Minibinder variants against a molybdopterin synthase sulfur carrier subunit

The target is the molybdopterin synthase sulfur carrier subunit from Verrucomicrobiota.

Target sequence: MNSEERTVRLLLFAQARELLGFREHWVSVRAEETPREILERIAPGFFEKIPGARVSLDLEYCSWDAPVGDADEMAVLPPVSGG

Starting binder: HRTYDEWLAELQSKKQILPEAQAVLAANERGAFAKEMDEDGFRAFADFLKRMIAKTKRQIAELEAQ

Predicted starting complex, target first:
Amino acid sequence: MNSEERTVRLLLFAQARELLGFREHWVSVRAEETPREILERIAPGFFEKIPGARVSLDLEYCSWDAPVGDADEMAVLPPVSGG
Amino acid sequence: HRTYDEWLAELQSKKQILPEAQAVLAANERGAFAKEMDEDGFRAFADFLKRMIAKTKRQIAELEAQ
């Protein structure tokens, strides 16, 4: 239950911003959590609604399944292109 | 410690990511996300992408100096 919690600034753009209704939010996370796990608890069903979304940690694109670690900022970004 | 292969892969990855971020910035400037964002949203996204591009450029420079 009690791993070290820390706060990450969550930024939302494009469809994610429209879907969740905010641009910026502070979220409590654990370092071993992944962006996927965080988004699934904040916004259940997110990935069904925006399947092509990308994520960054501290301004670097990353895997949805990489641990957040000590990052200060997570951003949810639109897909690069539709094709 | 990092091997030469790992260093080269990281450098090449950053060099591939840079033009992708620049392309997303250009698309944002052309209104590609107009259905999802208002003007303040476009500006905030542009500012974010400029920060990402700047960081990626710094990382490339640091890797090349090693």

The structures and binding outcomes here are all predictions, with no experimental measurements behind them.

1. The K35→D mutant is predicted to keep the affinity of the starting design. The lysine, on binder helix 2, only grazes target E18, and the aspartate makes no steady contact. Reversing so peripheral a charge seems to matter little, and the start remains the running best.

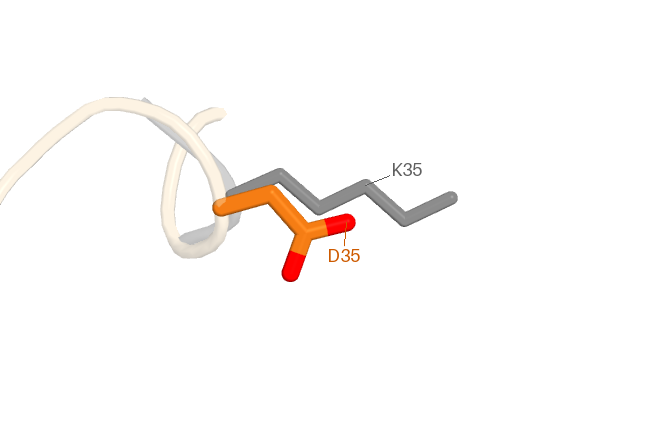
K35→D, with the old side chain gray and the new one orange; target residues, blue in close-ups, are too distant to appear here. Only one of the repeated predictions is pictured each time, with dashes for its possible hydrogen bonds; a bond that most other predictions lack is treated as absent in the text.

2. The computed effect of Q59→H on binding is neutral. Either side chain can hydrogen-bond from helix 3 to target E60, which probably explains the tolerance. Binder K55 loses its salt bridge to that glutamate at no evident cost. Q59 stays.

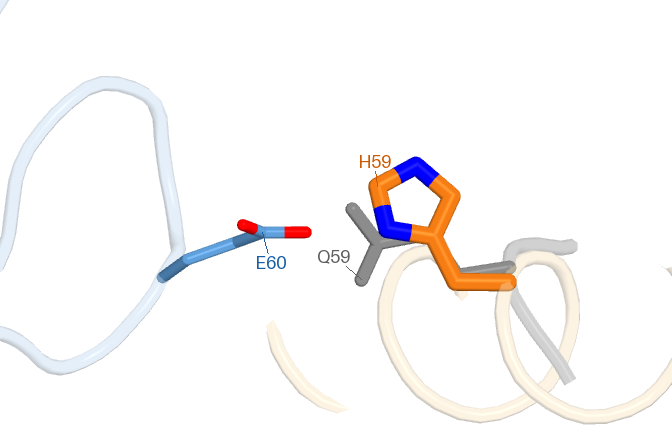
Q59→H beside target E60.

3. Set against the running best, D40→E + F48→I is predicted to bind about the same. On helix 3, position 40 trades a glancing contact with target R23 for one with R17. Isoleucine at 48 keeps target F13 and L59 but gives up the ring's contacts with L11, A75 and L77. The remaining hydrophobic packing may suffice, though neither change is kept.

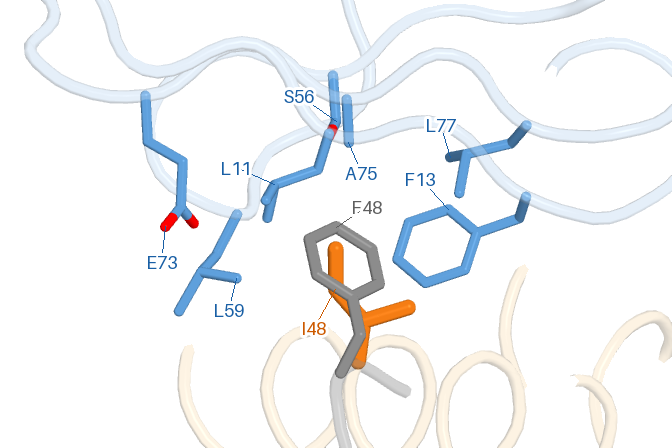
F48→I among target L11, F13, L59, A75 and L77.

4. Carrying G41→S, the binder is expected to bind like the running best. The helix 3 glycine lies just within reach of target R17 and R23, while serine rests against R17 and hydrogen-bonds to it. Such a bond may do little more than replace one to water, and G41 stays.

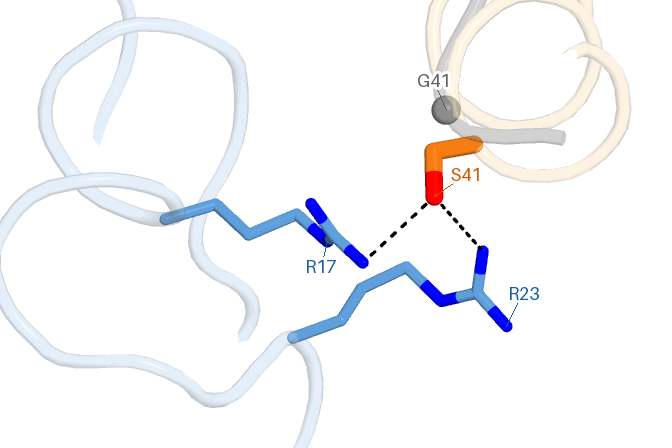
G41→S with target R17 and R23.

5. After F33→L, modelled binding remains comparable. The phenylalanine on helix 2 lies against target loop residues A14 and P78, which the smaller leucine only brushes. Binder A34 picks up target A14, while binder E36 loses A14 and Q15. The rearrangement brings no advantage, so F33 is retained.

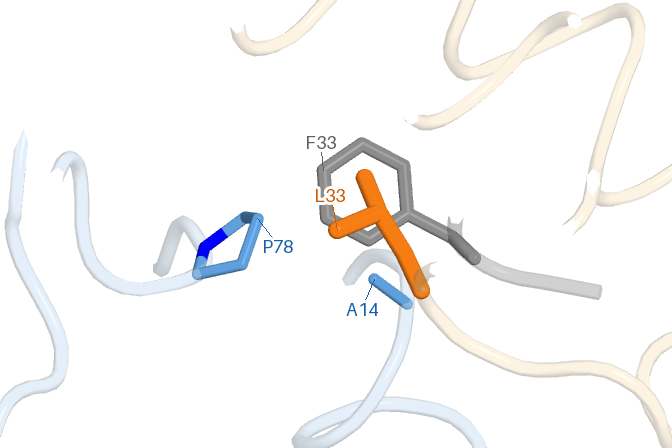
F33→L next to target A14 and P78.

6. E36→Y is predicted to improve binding. The helix 2 glutamate contacts target A14 and Q15; tyrosine keeps both and extends to E18, and binder M37 now settles against target R17. Plausibly the ring offers a broader packing surface while removing a negative charge near the acidic E18. This mutant becomes the running best.

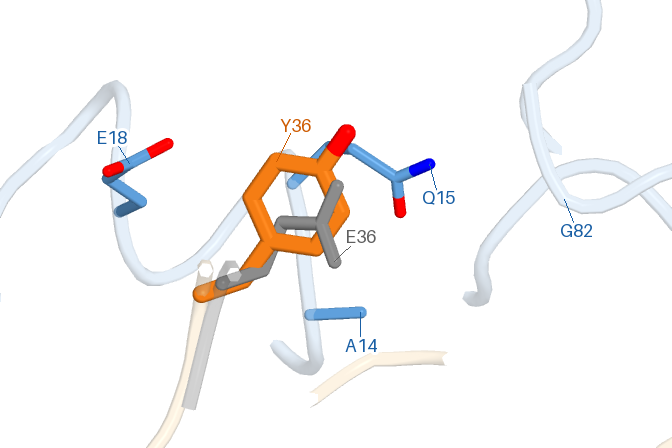
E36→Y with target A14, Q15, E18 and G82.

7. The F45→L mutant is expected to match the affinity of the running best. From helix 3, leucine still reaches target F13 and P78 but falls short of L77, and binder M37 loses target R17. A smaller hydrophobic side chain apparently covers enough of this patch, but F45 stays.

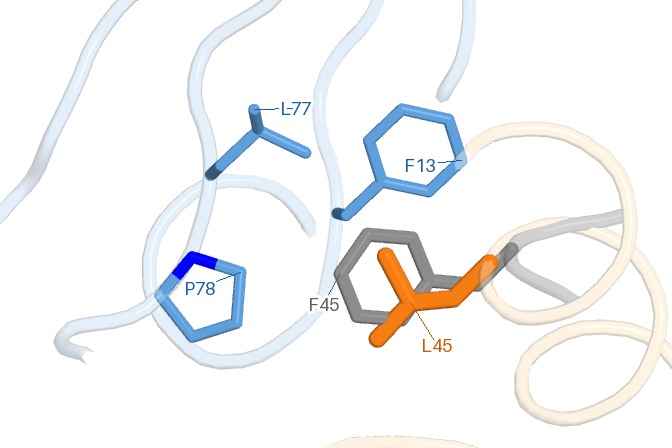
F45→L against target F13, L77 and P78.

8. For R51→K, the predicted effect on binding is negligible. In the running best this helix 3 arginine leans on target L59, and lysine does likewise. Both have a long aliphatic stem, which is presumably what the leucine needs. R51 is kept.

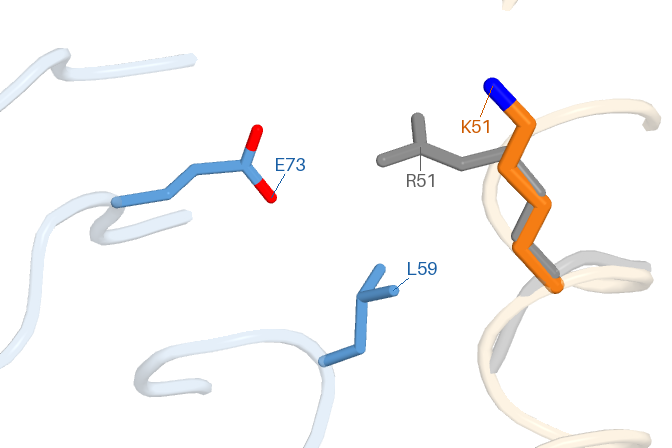
R51→K near target L59 and E73.

9. Compared with the running best, Y36→V is predicted to bind more weakly. Valine still touches target A14 and E18 but loses Q15, and binder M37 comes away from target F13 and R17. A short, branched side chain probably cannot cover this surface as the ring does, and valine is also less comfortable in a helix. Y36 stays.

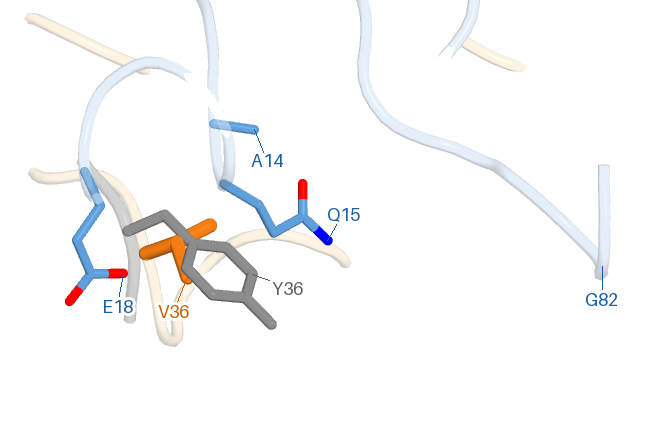
Y36→V with target A14, Q15, E18 and G82.

10. With F45→M, the binder is modelled as binding much like the running best. Methionine, like leucine before it, holds target F13 and P78 and gives up L77. Together they suggest that position 45 can do its job without an aromatic ring. The change is not carried forward.

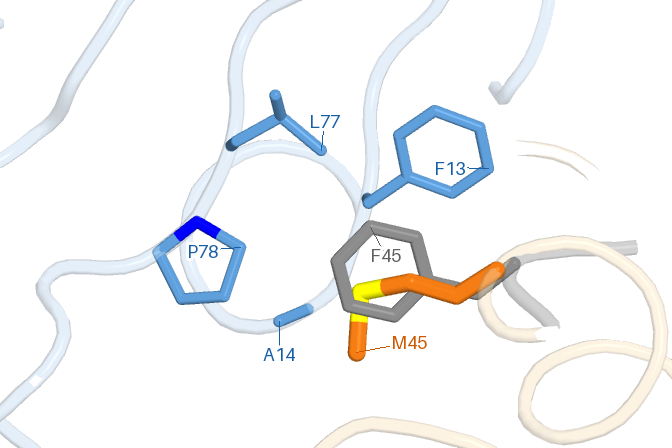
F45→M among target F13, A14, L77 and P78.

11. After Y36→F + K55→R, predicted binding deteriorates. Phenylalanine lacks the hydroxyl but still contacts target A14, Q15 and E18. On helix 3, arginine preserves the hydrogen bond to the target's D58 backbone and the salt bridge to E60, while its packing shifts from E60 to L59. These small differences do not explain the loss, and neither change can be blamed alone. Both are dropped.

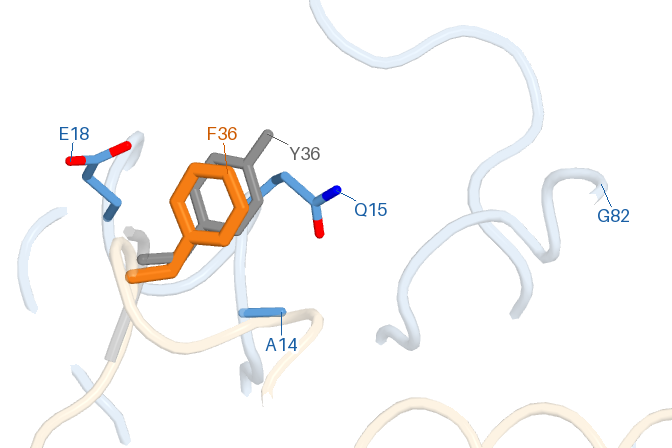
Y36→F with target A14, Q15, E18 and G82.

12. K14→A is expected to impair binding. The lysine reaches from helix 1 to form a salt bridge with target E60, whereas alanine has no lasting target contact. Binder E20 also loses its packing against target V80. The charge pair with this acidic loop therefore looks useful, and K14 stays.

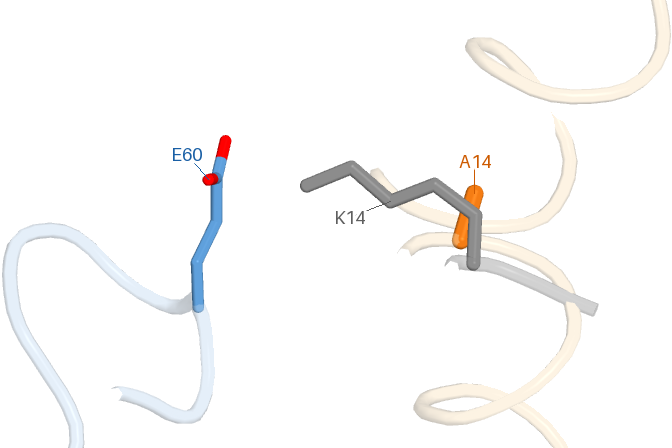
K14→A opposite target E60.

13. The D40→E mutant is predicted to retain the affinity of the running best. An extra methylene turns a marginal contact with target R23 into a salt bridge. The cost of desolvating and ordering these flexible side chains may cancel their attraction, and D40 remains.

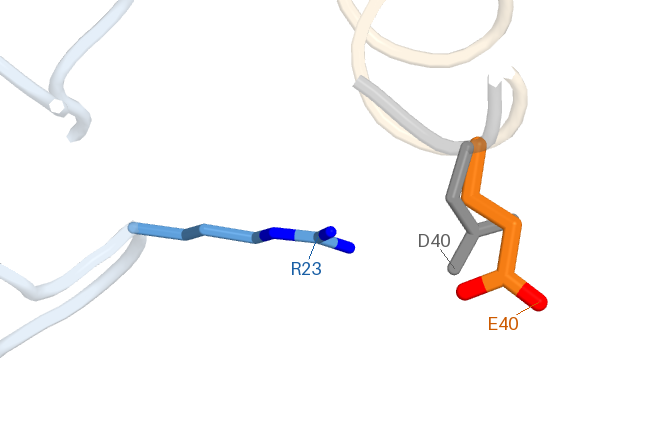
D40→E beside target R23.

14. The modelled effect of F48→Y on binding is neutral. Tyrosine preserves the ring's packing against target L11, F13, L59, A75 and L77, and adds a hydrogen bond to S56. That bond may only repay the cost of taking a hydroxyl out of water. F48 is kept.

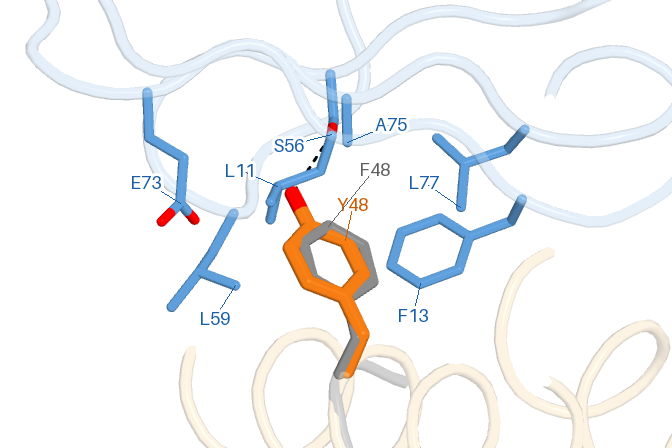
F48→Y among target L11, F13, S56, L59, A75 and L77.

15. Relative to the running best, A44→R is predicted to bind about equally. The helix 3 alanine skims target F13; arginine instead lies against target R23, bringing like charges together, and binder M37 loses target F13 and R17. New packing may offset the repulsion, but A44 stays.

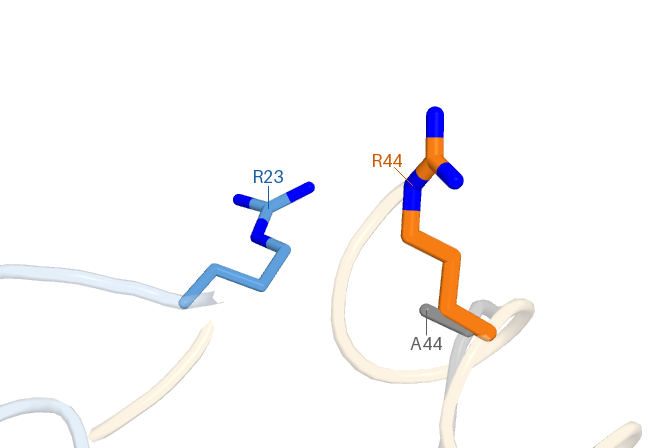
A44→R alongside target R23.

16. Carrying D40→A, the binder is expected to bind as well as the running best. Alanine, like aspartate, makes only slight contact with target R23. Since both lengthening and removing the acid are tolerated, this position seems to contribute little. The running best is unchanged.

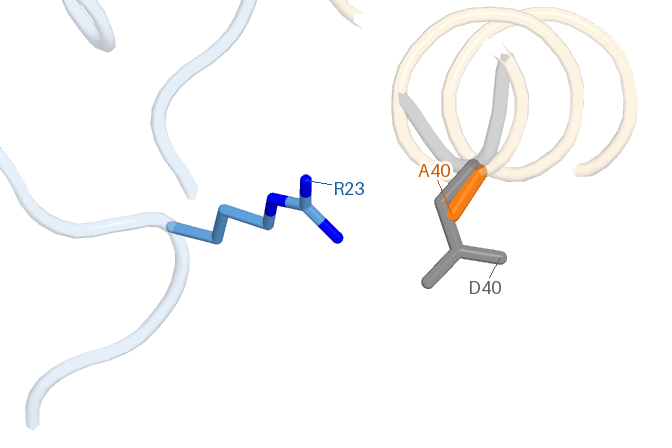
D40→A near target R23.

17. With D38→M, computed binding worsens. The aspartate, in the loop between helices 2 and 3, forms a salt bridge with target R17, while methionine finds no stable partner. Binder M37 also loses target F13 and R17, but A44→R does that without penalty, so the missing aspartate is the likelier cause. D38 is retained.

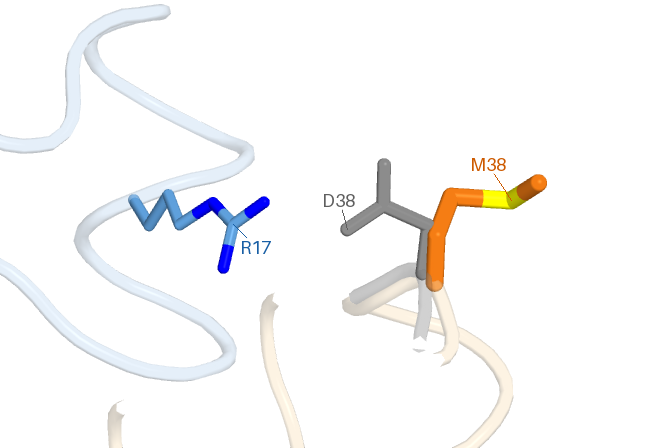
D38→M beside target R17.

18. I17→S is predicted to strengthen binding. Isoleucine on helix 1 sits against target Y61, which the small, polar serine scarcely reaches. The contacts do not explain the gain, although less bulk might let neighboring side chains settle more comfortably. S17 joins Y36 in the running best.

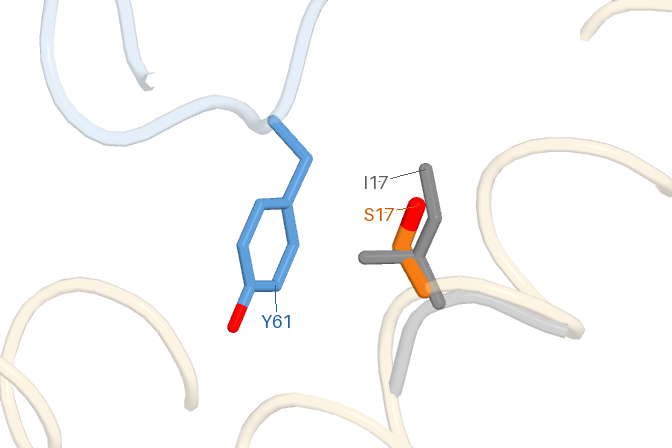
I17→S next to target Y61.

19. The R2→M + M37→Q mutant is predicted to gain affinity. Position 2, near the binder's N terminus, has no steady target contact before or after. In the loop following helix 2, methionine at 37 contacts target F13, A14 and R17, whereas glutamine only grazes A14; binder E20 also loses target V80. The reduced packing does not account for the improvement, and neither change is tested alone. Both are carried forward.

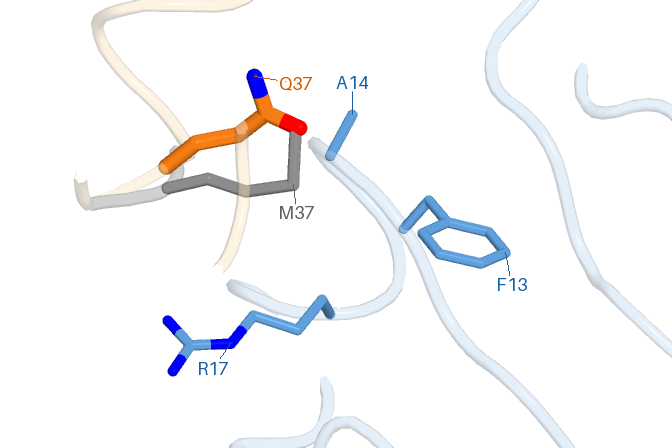
M37→Q with target F13, A14 and R17.

The best design overall carries R2→M + I17→S + E36→Y + M37→Q. It is predicted to bind far better than the start, and its interface is modelled with confidence.

Final binder: HMTYDEWLAELQSKKQSLPEAQAVLAANERGAFAKYQDEDGFRAFADFLKRMIAKTKRQIAELEAQ

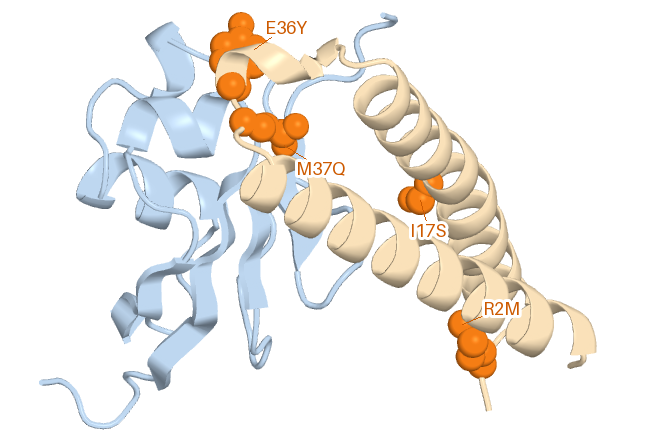
The whole final complex, with the target pale blue, the binder pale orange and the side chains that differ from the start as orange spheres.

The predictions favor a binder with a hydrophobic center and well-placed charges around it. Binder F45, F48 and M52 cover the target surface around F13, L59, Y61, L77 and P78, while binder V24 meets target V80 and binder F33 meets target A14 and P78. Positions 33, 45 and 48 accept the other largely nonpolar side chains tried, without gain. Position 36 is more selective: tyrosine, lying across target A14, Q15 and E18, is favored over glutamate or valine.

At the target's acidic loop, the favored design surrounds E60 with binder K14, K55 and a hydrogen-bonding residue at 59. Elsewhere, binder E20 pairs with target R54, and aspartate is preferred to methionine at binder position 38, although its salt bridge to target R17 is not among the final design's contacts. Serine at binder position 17 and the combination of M2 and Q37 are also favored, for reasons the contacts leave open.

The changes to avoid are K14→A, D38→M, Y36→V and the pair Y36→F + K55→R. Extra polar bonds from binder positions 40, 41 and 48 are tolerated but bring no predicted gain in affinity.